Designing a minibinder against a Mortierellaceae O-methyltransferase

Target O-methyltransferase: MRLHDSSKANYPGGADKTVSALQGQLLQLLMRMTRPRRVLELGCFMGYSAMAMADGMPRGATLYTCEKDSKAARLARELFTKEGYDCSSERSIQRAVKIELLEGDAMSSLALLAKKELQFDAVFLDADKGNYINYFNFILDNNMLAQHGYILADNVLFRGMVLQSHGDSLAPLSPPPSPQLSPKTKDARLEERKSSHQKAACHMDKFNRHVMKDPRVTVAVLPIFDGLSVIMKNEN

Starting binder: GLEERVEKQAKKNGIPEEIAKKILELRQILQKEFGEKGEVTEELAKKIFEEVRKIVEKFEKGSPPTMLMIFILVVSLVAAAAS

Every structure and binding outcome here is a computed prediction, not a measurement.

1. Does E60V/P65T/L68F hurt predicted binding? Result: Yes, severely, and the starting binder remains the working design. Binder L68 sits among target T34, Y150, V230 and M232, P65 rests against target H148, and loop residue E60 has no steady partner. The variant cannot be placed reliably on the target. Phenylalanine may crowd the leucine's niche, but the other substitutions could share the blame.

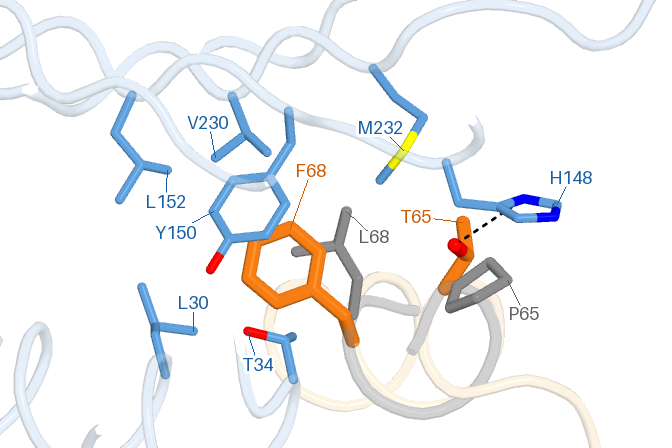
L68F and P65T near target T34, H148, Y150, V230 and M232, with old side chains gray, new ones orange and target residues blue. These views use one predicted model apiece and draw its polar contacts as dashes; a bond that most other predictions lack is treated as absent in the text.

2. How does predicted binding shift, if at all, with P65R/S83D? Result: It hardly shifts, and neither substitution is kept. Binder R65 retains the proline's contact with target H148, adds M232 and hydrogen-bonds to the K233 backbone as the binder repositions. Binder position 83 stays unengaged. The extra contacts bring no evident benefit.

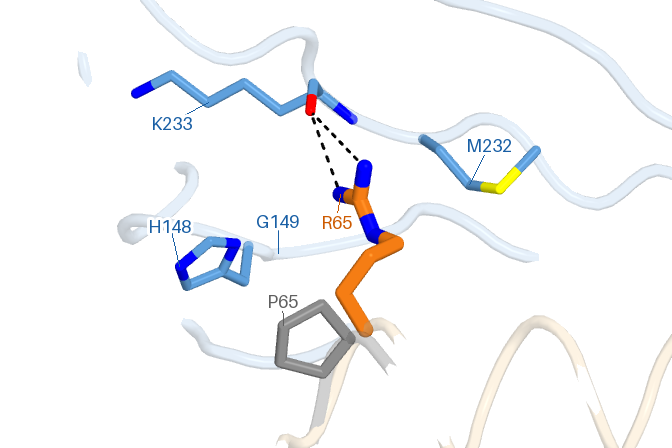
P65R beside target H148, M232 and K233.

3. With M67Y/F71W, is modelled binding tightened or loosened? Result: Greatly loosened, by the look of it, so the working design stands. In the binder's fourth helix, M67 and F71 both lie against target M33, and F71 also meets target L30. No dependable bound arrangement emerges for the variant, perhaps because this hydrophobic patch lacks room for bulkier side chains.

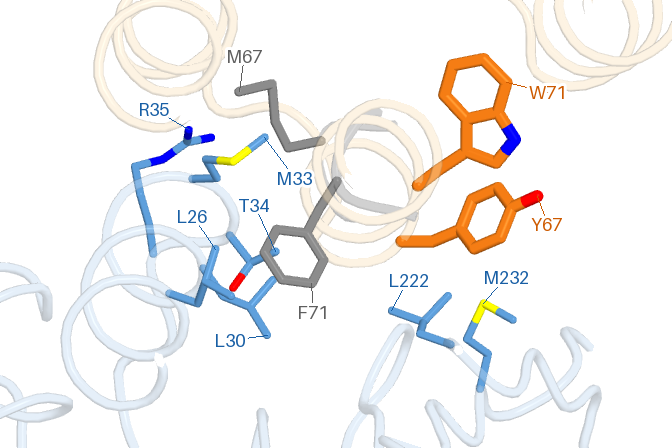
F71W and M67Y, overlaid on the earlier pose, near target L30, M33 and T34.

4. Verdict on I48Y/F71K? Result: Predicted to be highly detrimental, and discarded. Binder I48 has no lasting target contact, whereas F71 covers target L30 and M33. The variant's placement is uncertain. Burying a charged lysine on that greasy surface is a plausible cause, though I48Y could also disturb the binder's third helix.

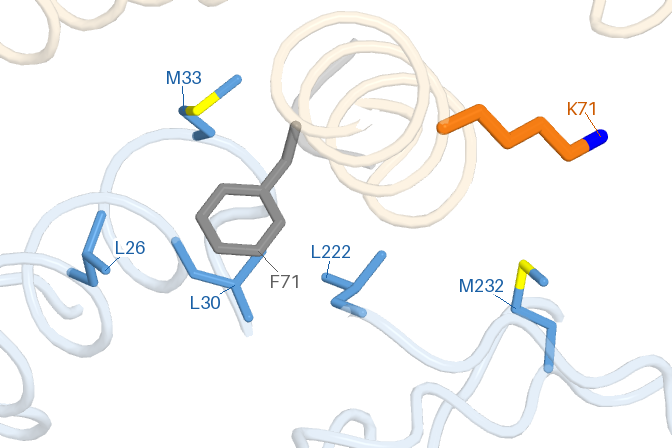
F71K, overlaid on the earlier pose, near target L26, L30 and M33.

5. Does P65A/A79L/S83R hurt predicted binding? Result: Yes, it does, and the working design is unchanged. Binder positions 65 and 79 still meet target H148 and P223 respectively, and position 83 remains free. The binder moves, and its M67 gains target T34. These contacts do not explain the decline.

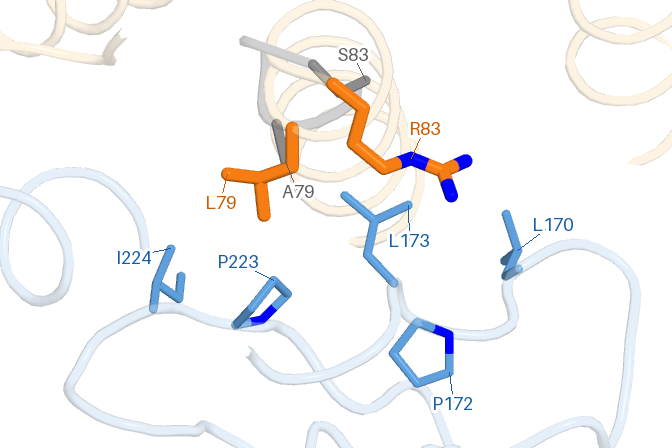
A79L and S83R with target L170, P172, L173, P223 and I224.

6. Can you tell me how predicted binding shifts, if at all, with G62L? Result: It shifts sharply upward, and this variant becomes the working design. Neither glycine nor leucine at this binder loop position holds a steady target contact here, although binder M67 gains target T34. Leucine permits fewer backbone conformations than glycine, so it may steady the loop leading into the fourth helix, an indirect effect the contacts cannot confirm.

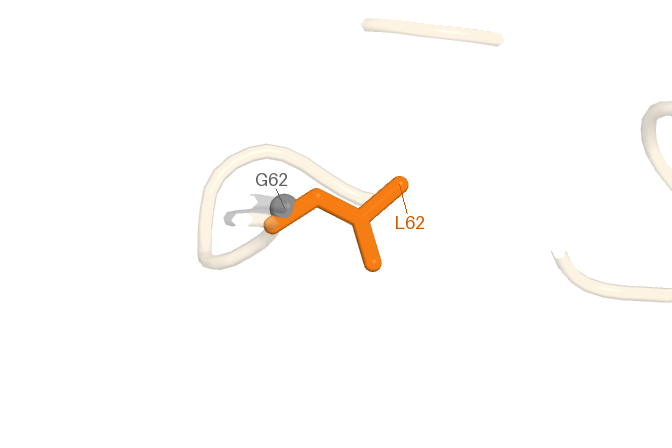
G62L, with no target residue close enough to be drawn.

7. With P65I, is modelled binding tightened or loosened? Result: Loosened, it seems, so proline stays. Isoleucine only grazes target H148, where proline sits snugly, and neighboring binder P64 loses target T34. Proline often suits the first turn of a helix, and its rigid ring may help position both contacts.

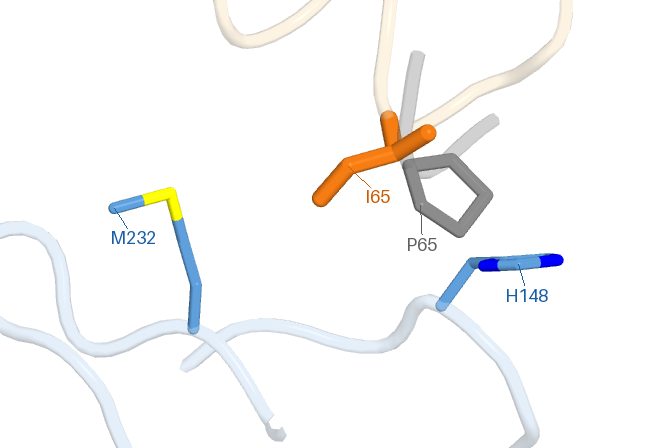
P65I beside target H148 and M232.

8. Verdict on E42T? Result: Neutral in the prediction, and not carried forward. Binder E42, in the third helix, only brushes target A21 and L22, and threonine makes no consistent contact. So marginal an interaction probably costs little to lose.

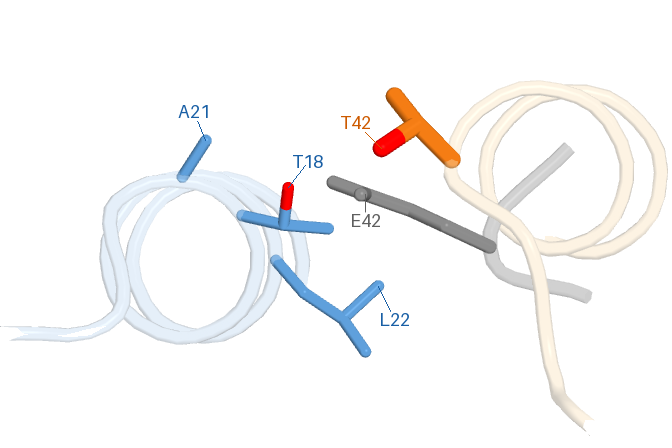
E42T near target T18, A21 and L22.

9. Does E42H/A45S/F49Y hurt predicted binding? Result: Yes, and the variant is set aside. As the binder resettles, its H42 meets target L22, its position 45 trades target L22 for F225, and its position 49 trades target L22 for Q25 while keeping L26 and L29. Binder V56 and F71 gain target L29 and L222 respectively, but binder M67 loses target T34. New hydroxyl groups may suit this leucine-rich surface poorly, though no single substitution is isolated.

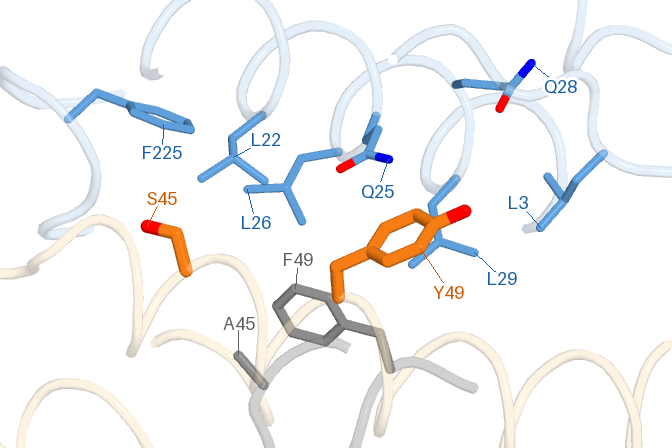
F49Y and A45S among target L22, Q25, L26, L29 and F225.

10. Which way, if any, does predicted binding shift with V52A/P64A/I72V? Result: It shifts steeply downward, leaving the working design as it is. Binder position 52 gives up target M33 and merely skims L29, while binder V72 keeps target V230 but loses A220 and M232. Binder A64 still touches target T34, a contact that binder M67 loses. All three side chains shrink, which probably leaves gaps in the hydrophobic interface.

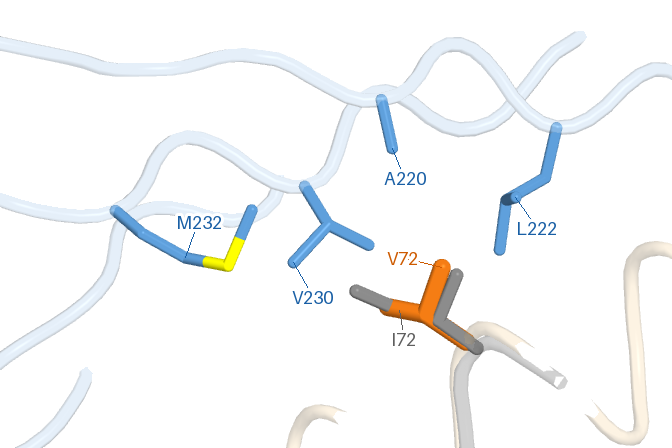
I72V near target A220, L222, V230 and M232.

11. With V75F/A79L, is modelled binding tightened or loosened? Result: Tightened, by the look of it, and both substitutions join the working design. In an adjusted pose, binder F75 keeps target L26 and I224 and exchanges L222 for L29, while binder F71 picks up target L222. Binder L79 adds target I224 to its P223 contact. Larger hydrophobic side chains seem to fill space along this part of the fourth helix. A79L also appears in the unsuccessful variant 5, so its own contribution is unclear.

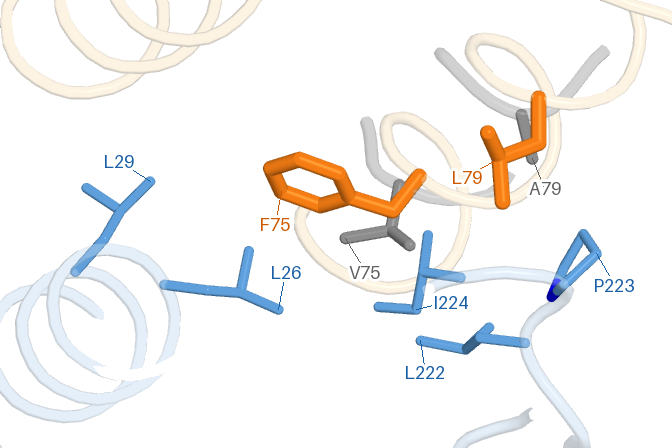
V75F and A79L with target L26, L29, L222, P223 and I224.

12. Verdict on A45D/P65A? Result: Strongly detrimental to expected binding, and dropped. In the working design, binder A45 now lacks a steady partner and P65 still meets target H148. The variant finds no convincing placement. Aspartate may bring an unpaired charge close to target L22, and losing the proline may add to the cost.

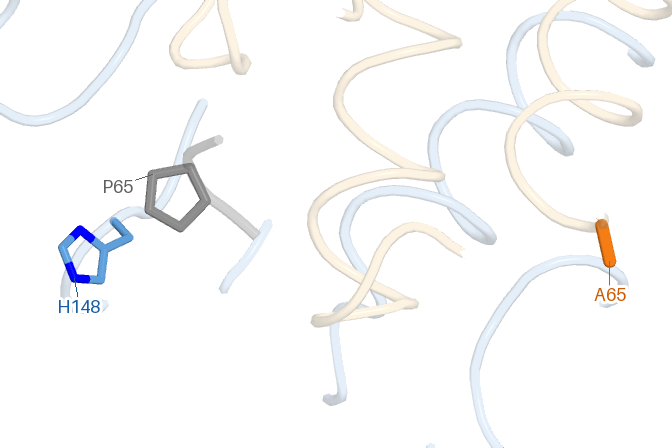
P65A, overlaid on the earlier pose, beside target H148.

13. Does A45M/K46Q/R53D hurt predicted binding? Result: No, it helps, and all three enter the working design. Binder M45 reaches target L22 and I224, where alanine falls short. Binder Q46 hydrogen-bonds to target Q25, which lysine only brushes. Binder D53 replaces arginine's glancing contact with target L29 by a salt bridge to target R32. Each new side chain in this third helix suits its partner chemically, but their separate contributions are unknown.

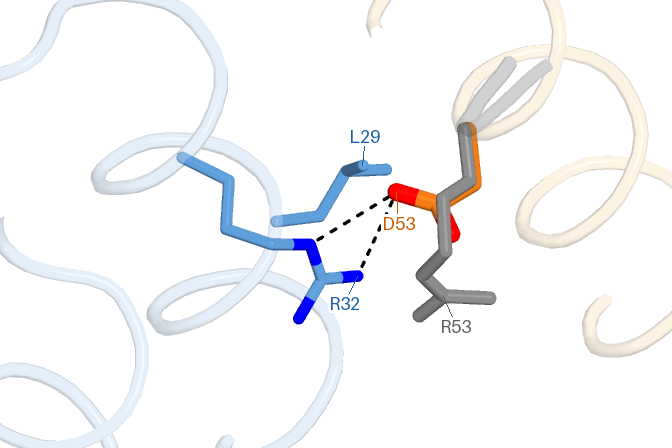
R53D with target L29 and R32.

14. How does predicted binding shift, if at all, with V52L/K61E/M69Q? Result: It stays about level, and the variant is not adopted. Binder L52 covers target L29 and M33 just as valine does, binder position 61 remains unengaged, and binder Q69, like methionine, scarcely reaches target M232. Binder L79 regains a contact with target P223, to no apparent advantage. The substitutions are probably tolerated because they preserve hydrophobic packing and alter polarity only at the margins.

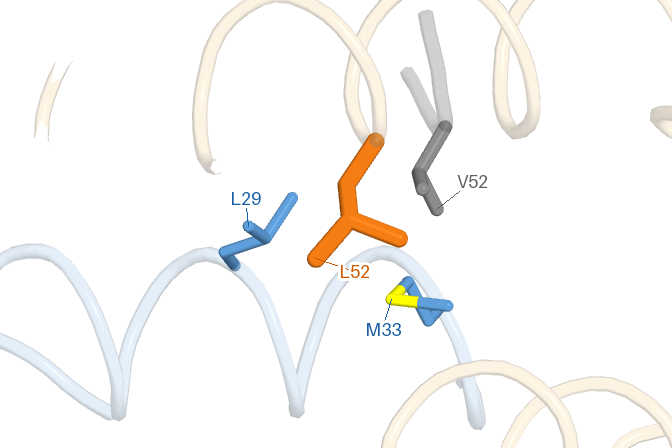
V52L beside target L29 and M33.

15. With E42R/P65A/I72R, is modelled binding tightened or loosened? Result: Much loosened, and the working design is retained. Binder I72 nestles among target A220, V230 and M232, whereas arginine only grazes A220. Binder position 42 moves from target L22 to T18, and position 65 leaves target H148 for a faint touch on M232. The displaced binder gains contacts from its K61 and L62 to target R35 and M33 respectively. However, its Q46 and L62 lose their hydrogen bonds to target Q25 and R35, and its P64 loses target T34. A charge in the hydrophobic site of binder I72 is a likely culprit, though it is not tested alone.

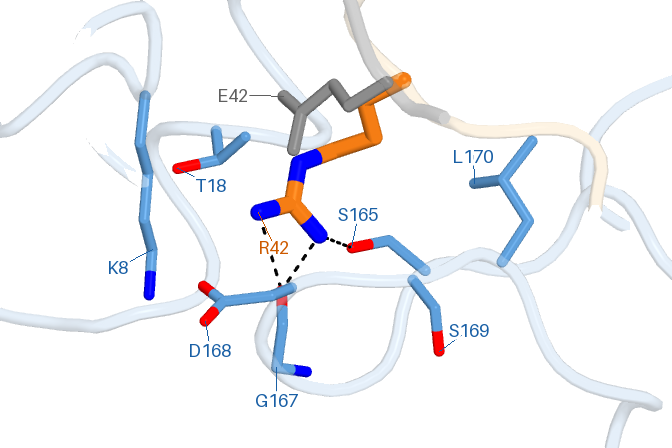
E42R, with the old binder overlaid on the new pose, near target K8, T18 and D168.

The best design is variant 13, which carries A45M/K46Q/R53D/G62L/V75F/A79L. Its interface is confidently modelled, and it is predicted to bind far better than the starting binder.

Final binder: GLEERVEKQAKKNGIPEEIAKKILELRQILQKEFGEKGEVTEELMQKIFEEVDKIVEKFEKLSPPTMLMIFILVFSLVLAAAS

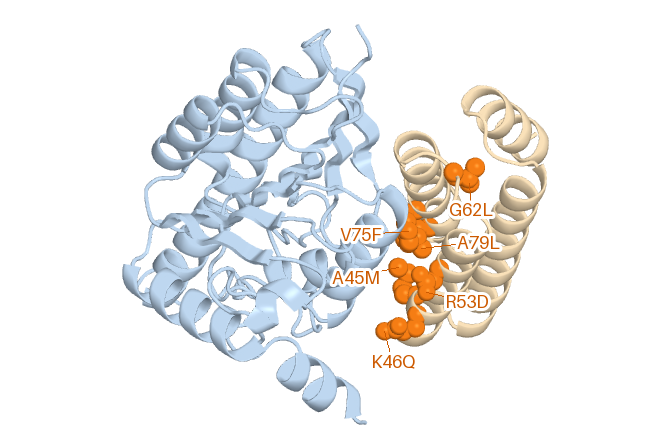
The final complex, with the target pale blue, the binder pale orange and side chains that differ from the start as orange spheres.

What does this target want from a binder? The predictions favor a broad hydrophobic face built from two helices. On the binder's third helix, M45, F49, V52 and V56 cover the stripe of target L22, L26, L29 and M33, with leucine also tolerated at binder position 52. On the fourth, binder M67, I70 and F71 gather around target M33, while binder L68 and I72 fit against target V230 and M232. Larger hydrophobic residues at binder positions 75 and 79 are favored as a pair near target I224.

Around that face, the predictions favor matched polar partners, with binder Q46 facing target Q25 and binder D53 facing target R32, both introduced alongside M45. They strongly prefer leucine to glycine at binder position 62, in a loop whose backbone hydrogen-bonds to target R35 in the final design. They also support keeping binder P65 against target H148, since no variant replacing it improves. Judging from variants with several substitutions, the changes to avoid in the binder are charges at 45, 71 or 72, bulkier aromatics at 67, 68 or 71, and smaller side chains at 52, 64 and 72 together.